# Mutational analysis of a minibinder against FapD

The binder covers a surface of FapD, a probable functional amyloid protease from Pseudomonas aeruginosa, where a largely polar loop adjoins a helical patch of mixed polar and nonpolar residues. All structures and effects on binding described here are computed predictions, not measurements.

Target sequence: ATLGFPALPGGGLVYKQVQSIRERRFADLVEQKTDFSCGAAALATILEKAYGAPLDEQAVIQGMLAHADPEIVRTQGFSMLDMKRYVESMGMRARGYRIEAAQLEQLKIPAIVLMEIRGYKHFVVLQRTQGEYVYVGDPALGHKRYALTEFAKGWNGIVFAVIGQGYDRGNPLLTPPEPLTARNRLDRFKPVRDAELMEFGFIQSDFF

Starting binder sequence: NRLSRREFRRRERALDRFLDSFYDKFSPQGKRDLRRFQRAQRRAFRRQRATMTEADYLRFFNRFLRQIISLMVRDSARVAAQ

The two are predicted to dock like this:
């Protein structure tokens, strides 16, 4: 038999695809569980799924808070600087880079971006840009797809990249599922304040 | 579902480790405040031993985190006022 394909063209898969809508919405994502932590959840997602680190949201919050200004965290949440300092404390590199929307398709690793949606700013995992669509893993809303033009309206042009040994080139963040459109999870959308600090590098060639 | 006895103790220890990781960042007065806070949190956590679910733990952790941040802010302001 060449690939086992004619014997079971999906019959067995039907029984194994009974997943809850919630399980599919947040597949491979660390869901945000606290008021202060969409950056922490987004970072935990990358560290776990792309680097194999067994870190949950609480562990990342602990690590980020260790180097954060608590007054800023109390009023504005965690920042990209907080994420950078934590990632660097683990022996990895992390940098924020300013890029244009047209260059997003050239980005070949998952990254963190800050988006504004309906007046709320929060960190999401930028998983893939393909054609005119951007696929994100939102710690509060799950997997989402945006038209590139709509994404660009709510985005400040910064991508936050984590770079280090142990990167899994086959990680599932690079192949996000198609988002579920049957209902909107707005009743679970919680505004979080994540401070954006300008402490990052501007070396565009590091992405390409 | 309610946490098992083993799961409950694991969470209790995790909260203590979380708090202890910040102890050395506090001023001498802040250290006393943090230990007082820790004792109060242990009592509050243990009061939920019989009924605590994972969701209850996450709500407890969220309040716990806000209070630690507030203690850090208060301690920093006190030191700066000296």
């Amino acid at each position: 038999a060449t690939l086992g394909f004619p014997a079971l063209p999906g019959g067995g898969l039907v029984y194994k695809q009974v997943q809850s809508i919630r399980e599919r919405r947040f597949a491979d994502l660390v869901e945000q569980k606290t008021d202060f932590s969409c950056g922490a959840a987004a970072l935990a997602t990358i560290l776990e799924k792309a680097y194999g680190a067994p870190l949950d949201e609480q562990a990342v919050i602990q690590g980020m808070l260790a180097h954060a200004d608590p007054e800023i965290v109390r009023t504005q949440g965690f920042s990209m600087l907080d994420m950078k300092r934590y990632v660097e404390s683990m022996g990895m590199r992390a940098r924020g880079y300013r890029i244009e929307a047209a260059q997003l398709e050239q980005l070949k690793i998952p990254a963190i971006v800050l988006m504004e949606i309906r007046g709320y700013k929060h960190f999401v995992v930028l998983q893939r840009t393909q054609g005119e669509y951007v696929y994100v893993g939102d710690p509060a809303l799950g997997h989402k797809r945006y038209a590139l033009t709509e994404f660009a309206k709510g985005w400040n042009g910064i991508v936050f990249a984590v770079i280090g040994q142990g990167y899994d080139r086959g990680n599932p963040l690079l192949t996000p599922p198609e988002p579920l459109t049957a209902r909107n999870r707005l009743d679970r959308f919680k505004p979080v304040r994540d401070a954006e600090l300008m402490e990052f590098g501007f070396i565009q060639s590091d992405f390409f | 579902n309610r946490l098992s006895r083993r799961e409950f103790r694991r969470r209790e220890r995790a909260l203590d480790r979380f708090l202890d990781s910040f102890y050395d960042k506090f001023s001498p007065q802040g250290k006393r405040d943090l230990r007082r806070f820790q004792r109060a949190q242990r009592r509050a956590f243990r009061r939920q031993r019989a009924t605590m679910t994972e969701a209850d733990y996450l709500r407890f952790f969220n309040r716990f985190l806000r209070q630690i941040i507030s203690l850090m802010v208060r301690d920093s302001a006190r030191v700066a006022a000296q």

The target loop spans Lys33 to Phe36, and the helical patch runs from Gln58 to Arg74. The 82-residue binder meets them with helices 1 and 3. Each candidate is made from, and compared with, the best design so far, termed the reference.

## 1. Phe18Leu + Asn62Ser + Val73Asn

According to the prediction, the Phe18Leu + Asn62Ser + Val73Asn variant binds far worse than the starting design, which remains the reference. There, binder Phe18 lies against target Ile61 and Gln62, binder Asn62 hydrogen-bonds to target Asp35, and binder Val73 rests on target Pro70 and Glu71. The candidate cannot be placed reliably. Shorter or more polar side chains could weaken all three sites, but their effects are inseparable.

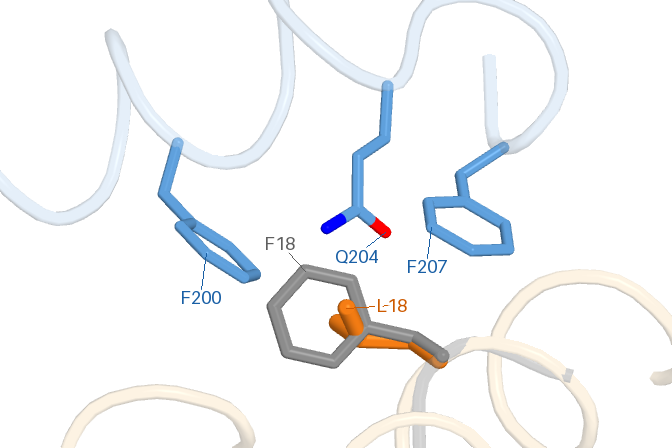
Phe18Leu with the old binder overlaid on the new pose, showing the old side chain in gray, the new in orange, and target Phe200, Gln204 and Phe207 in blue. Only one of the repeated predictions is pictured each time, with dashes for its possible hydrogen bonds; a bond that most other predictions lack is treated as absent in the text.

## 2. Phe8Leu + Asp20Asn + Leu58Asp

With Phe8Leu + Asp20Asn + Leu58Asp, the binder is predicted to bind more readily and becomes the reference. Binder positions 8 and 20 make no lasting target contact before or after. Binder Asp58 keeps leucine's contact with target Lys33 and adds a salt bridge, while binder Ser21 now meets target Gln62. A polar neighbor for the lysine is the likeliest benefit, although that mutation is not isolated.

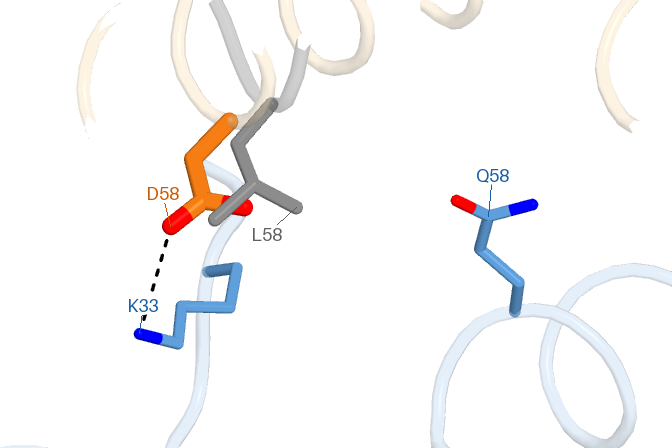
Leu58Asp, shown with target Lys33 and Gln58.

## 3. Asp58Asn

For the Asp58Asn variant, the computed affinity improves slightly, and the mutation is carried forward. Binder Asn58 still touches target Lys33 but forms no salt bridge, and binder Phe18 gains contact with target Leu65. This suggests that a small polar side chain suits position 58 without needing a charge.

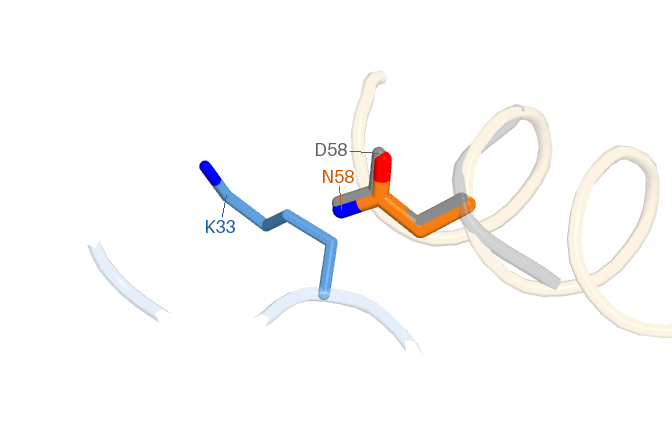
Asp58Asn and target Lys33, with the old binder overlaid on the new pose.

## 4. Lys31Arg + Arg66Ser + Val73Thr

Assessed against the target, Lys31Arg + Arg66Ser + Val73Thr is expected to bind less strongly than the reference and is set aside. Binder position 31 stays off the interface. Binder Ser66 still touches target Phe36 but lacks arginine's salt bridge to target Asp35. Binder Thr73 adds hydrogen bonds to the backbone of target Pro70 and Glu71, while losing the packing against the proline. These losses may outweigh the new bonds.

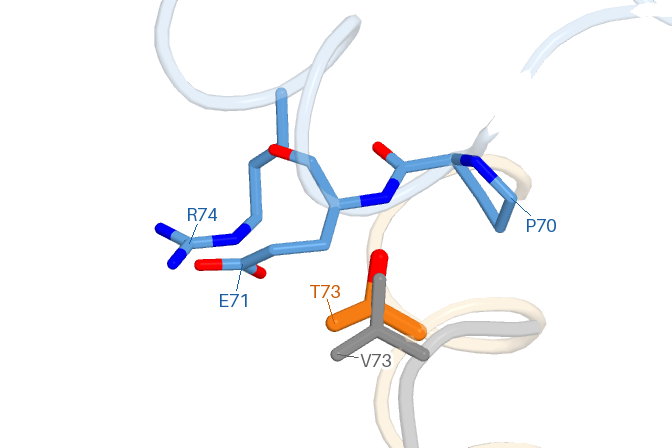
Val73Thr, shown with target Pro70, Glu71 and Arg74.

## 5. Ile69Trp

The prediction has the Ile69Trp variant binding far worse, so isoleucine stays. In the reference, binder Ile69 nestles among target Phe36, Leu65, Pro70 and Arg74. With tryptophan, no dependable arrangement emerges. The large indole ring probably cannot fit the space that isoleucine fills.

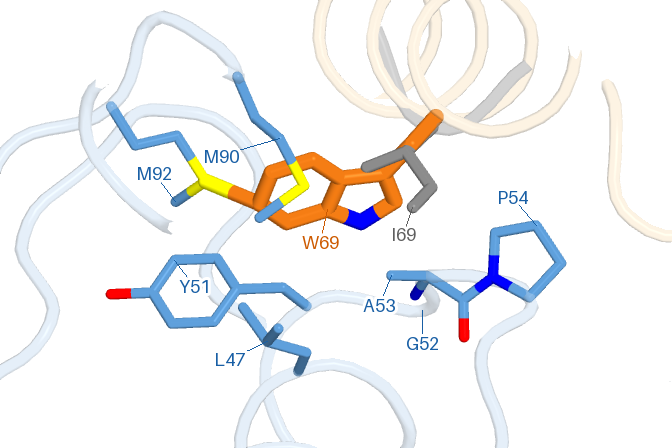
Ile69Trp with the old binder overlaid on the new pose, among target residues including Leu47, Tyr51 and Met90.

## 6. Lys25Ser + Arg66Phe

Carrying Lys25Ser + Arg66Phe, the binder is modelled as binding less readily, and the reference stands. Binder Ser25 loses lysine's packing and backbone hydrogen bond with target Ala66. Binder Phe66 gives up target Asp35 and Phe36 for target Ile203, and binder Arg59 reaches target Phe208. The new packing apparently fails to replace the lost polar interactions.

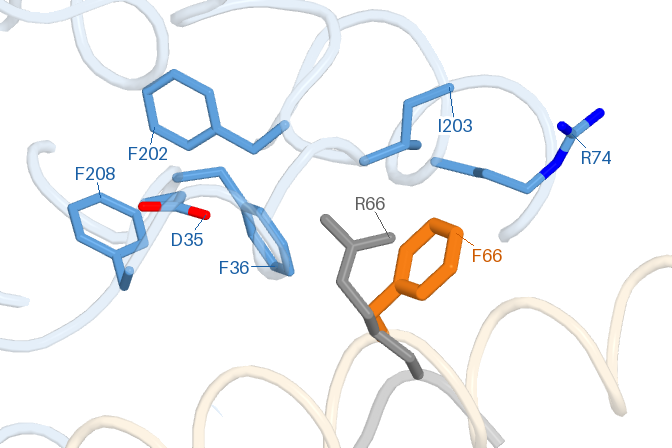
Arg66Phe, shown with target residues including Asp35, Phe36, Ile203 and Phe208.

## 7. Asn1Gln + Lys25Met

For Asn1Gln + Lys25Met, the predicted affinity declines sharply, and neither mutation is kept. Binder Asn1 lies in a loop with no stable target contact, whereas methionine at position 25 cannot donate lysine's hydrogen bond to target Ala66. That makes Lys25Met the likelier cause, but the complex is too uncertain to explain the size of the decline.

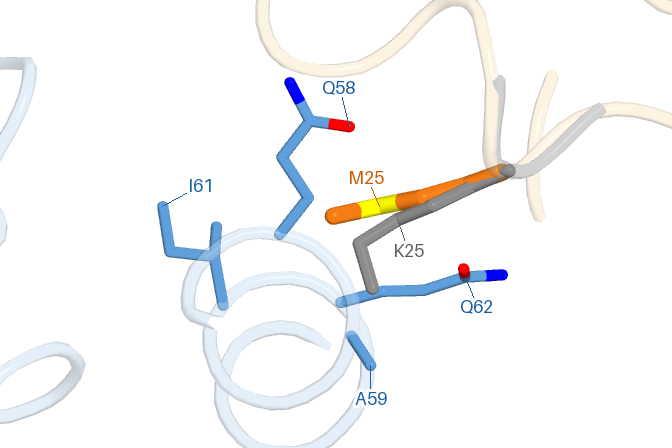
Lys25Met and target Gln58, Ala59, Ile61 and Gln62, with the old binder overlaid on the new pose.

## 8. Phe18Asp + Asn58Glu

When its binding is computed, Phe18Asp + Asn58Glu binds far less strongly than the reference and is dropped. In the reference, binder Phe18 lies across target Gln58, Ile61, Gln62 and Leu65, and binder Asn58 touches target Lys33. The candidate has no well-defined binding mode. Placing a charge on the partly nonpolar patch under Phe18 is probably costly, although the longer Glu58 may contribute.

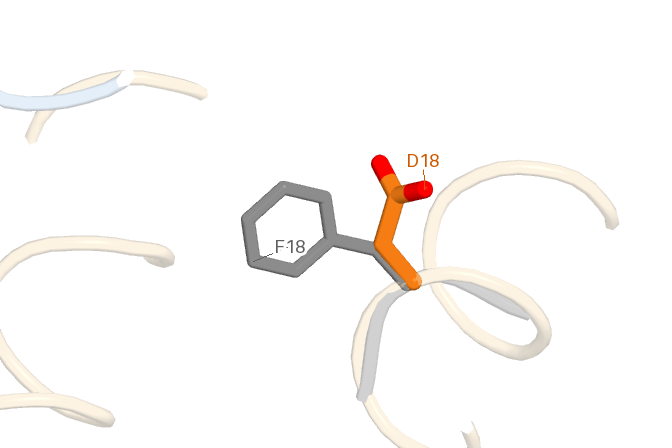
Phe18Asp with the old binder overlaid on the new pose, where no target residue is near enough to draw.

## 9. Leu8Phe + Ala14Phe + Ser70Asp

According to the prediction, Leu8Phe + Ala14Phe + Ser70Asp binds better, and it becomes the reference. Binder position 8 remains outside the interface. Binder Phe14 presses against target Gln58, which alanine only grazes; binder Tyr57 also gains packing there as Phe18 loses it. Binder Asp70 turns serine's glancing contact with target Arg74 into a salt bridge. Either the added packing or the charge pairing could account for the gain.

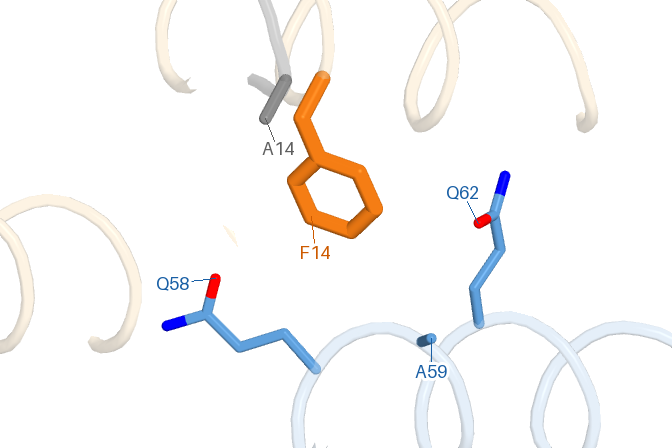
Ala14Phe, shown with target Gln58, Ala59 and Gln62.

## 10. Phe14Tyr + Tyr57His + Asn62His

With Phe14Tyr + Tyr57His + Asn62His, the binder is expected to bind far less readily, leaving the reference unchanged. Binder Tyr14 adds hydrogen bonds to target Gln58 and Gln62, but binder His57 loses tyrosine's bond to Gln58 and scarcely reaches it. Binder His62 touches target Thr34, Phe36 and Glu199 without asparagine's hydrogen bond to target Asp35, and binder Arg66 loses its salt bridge to that aspartate. Disruption of these polar contacts plausibly dominates.

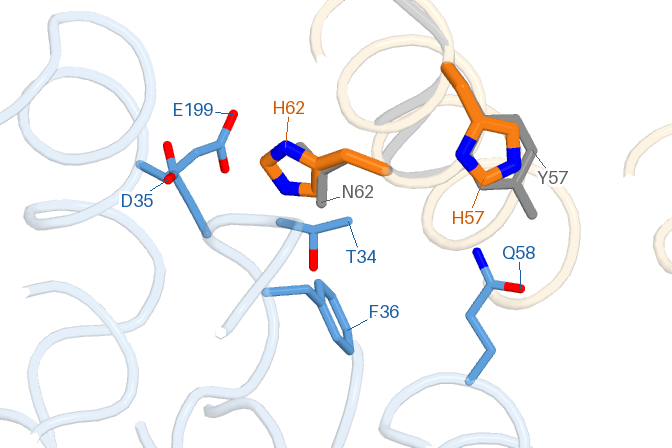
Asn62His and Tyr57His with target Thr34, Asp35, Phe36, Gln58 and Glu199, the old binder overlaid on the new pose.

## 11. Phe14Ala

For Phe14Ala, the modelled affinity holds about steady, and the reference keeps phenylalanine. Binder Ala14 only brushes target Gln58, binder Phe18 loses target Leu65, and binder Ser21 exchanges its hydrogen bond to target Gln62 for packing. The ring at position 14 thus seems dispensable, which points indirectly to Ser70Asp as the useful mutation in candidate 9.

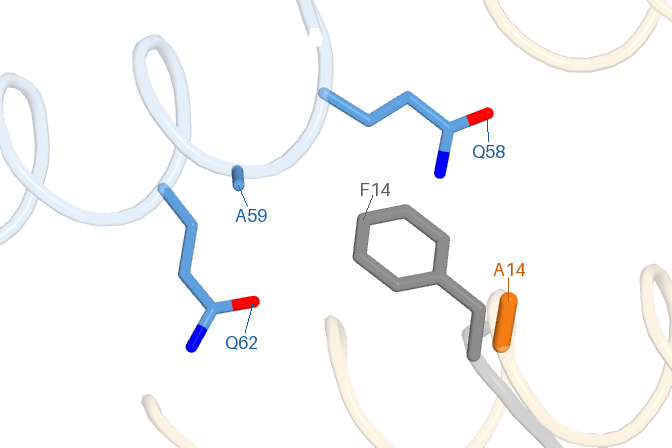
Phe14Ala, shown with target Gln58, Ala59 and Gln62.

## 12. Asn58Asp + Arg66His

Evaluated against the target, Asn58Asp + Arg66His is predicted to bind slightly more strongly than the reference and replaces it. Binder Asp58 restores the salt bridge to target Lys33. Binder His66 trades arginine's salt bridge with target Asp35 for a hydrogen bond and lies against both Asp35 and Phe36. Because aspartate alone is slightly less favorable than asparagine in candidate 3, histidine may supply the gain, though the surrounding sequence differs.

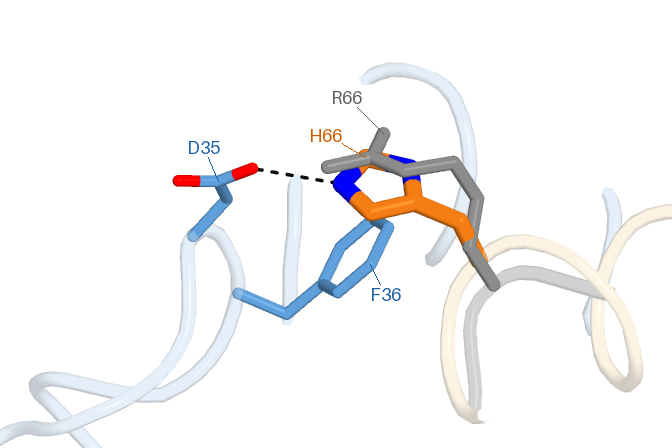
Arg66His, shown with target Asp35 and Phe36.

## 13. Phe14Arg + His66Ser + Val73Thr

By prediction, Phe14Arg + His66Ser + Val73Thr binds slightly worse and is not retained. Binder Arg14 adds a salt bridge to target Asp56. However, binder Ser66 loses target Asp35, and binder Thr73 keeps target Glu71 while losing Pro70 and Arg74. Ser66 and Thr73 also accompany the decline in candidate 4; here the new salt bridge may partly compensate.

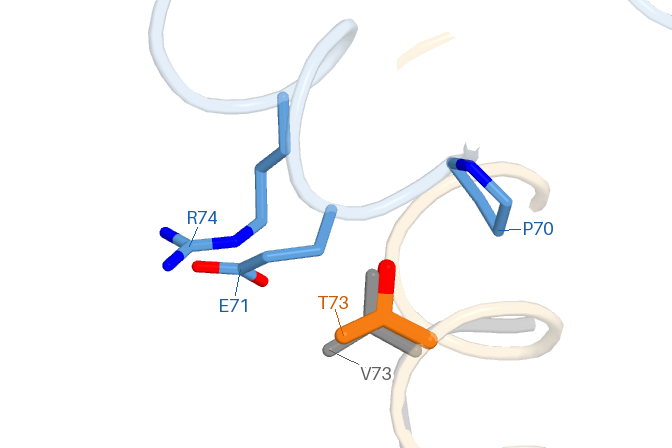
Val73Thr, shown with target Pro70, Glu71 and Arg74.

## 14. Phe18Tyr + Phe22Val + Ile69Met

Bearing Phe18Tyr + Phe22Val + Ile69Met, the binder is computed to bind far less readily, and the reference stands. All three original side chains contact target Leu65, whereas the candidate's placement is too uncertain to assign contacts. An added hydroxyl, a smaller side chain and a more flexible one may together spoil this nonpolar cluster, but none can be singled out.

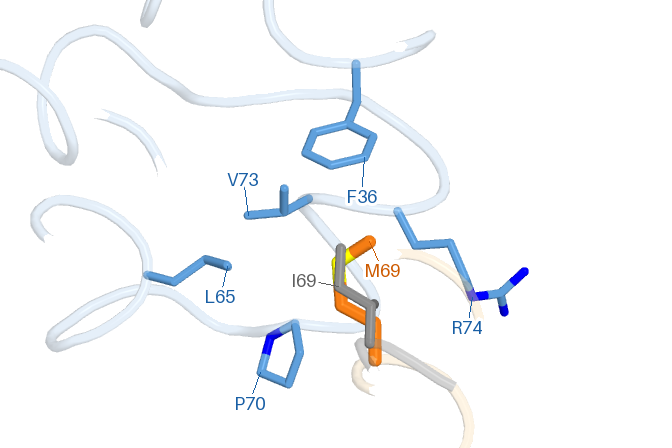
Ile69Met, shown with target Phe36, Leu65, Pro70, Val73 and Arg74.

## Final design and target preferences

Candidate 12 is the best overall and is predicted to bind far better than the start. Its net mutations are Ala14Phe + Asp20Asn + Leu58Asp + Arg66His + Ser70Asp.

Final binder sequence: NRLSRREFRRRERFLDRFLNSFYDKFSPQGKRDLRRFQRAQRRAFRRQRATMTEADYDRFFNRFLHQIIDLMVRDSARVAAQ

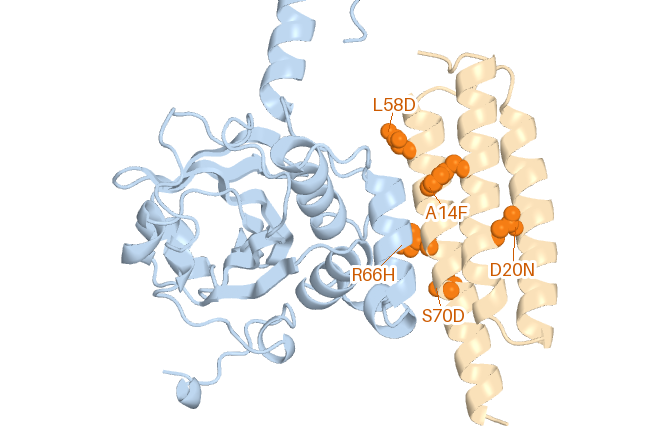
The final complex, with the target in pale blue, the binder in pale orange, and side chains that differ from the start as orange spheres.

The predictions favor a closely fitted nonpolar core. Binder Phe18, Phe22, Ile69 and Met72 surround target Leu65, flanked by binder Phe61 and Leu65 near the target loop and binder Val73 on target Pro70.

Around this core, they favor polar partners: binder Lys25 for the backbone of target Ala66, Tyr57 for target Gln58, Asn62 and histidine or arginine at 66 for target Asp35, and aspartate or asparagine at 58 for target Lys33. Binder Asp70 may help near target Arg74, although that salt bridge is not among the final model's steady contacts. Binder position 14 accepts alanine or phenylalanine about equally.

The clearest thing to avoid is a side chain as bulky as tryptophan at binder position 69. Combined mutations also argue, less directly, against shrinking the core residues, making them polar, or giving up the bonds to target Asp35, Gln58 and Ala66.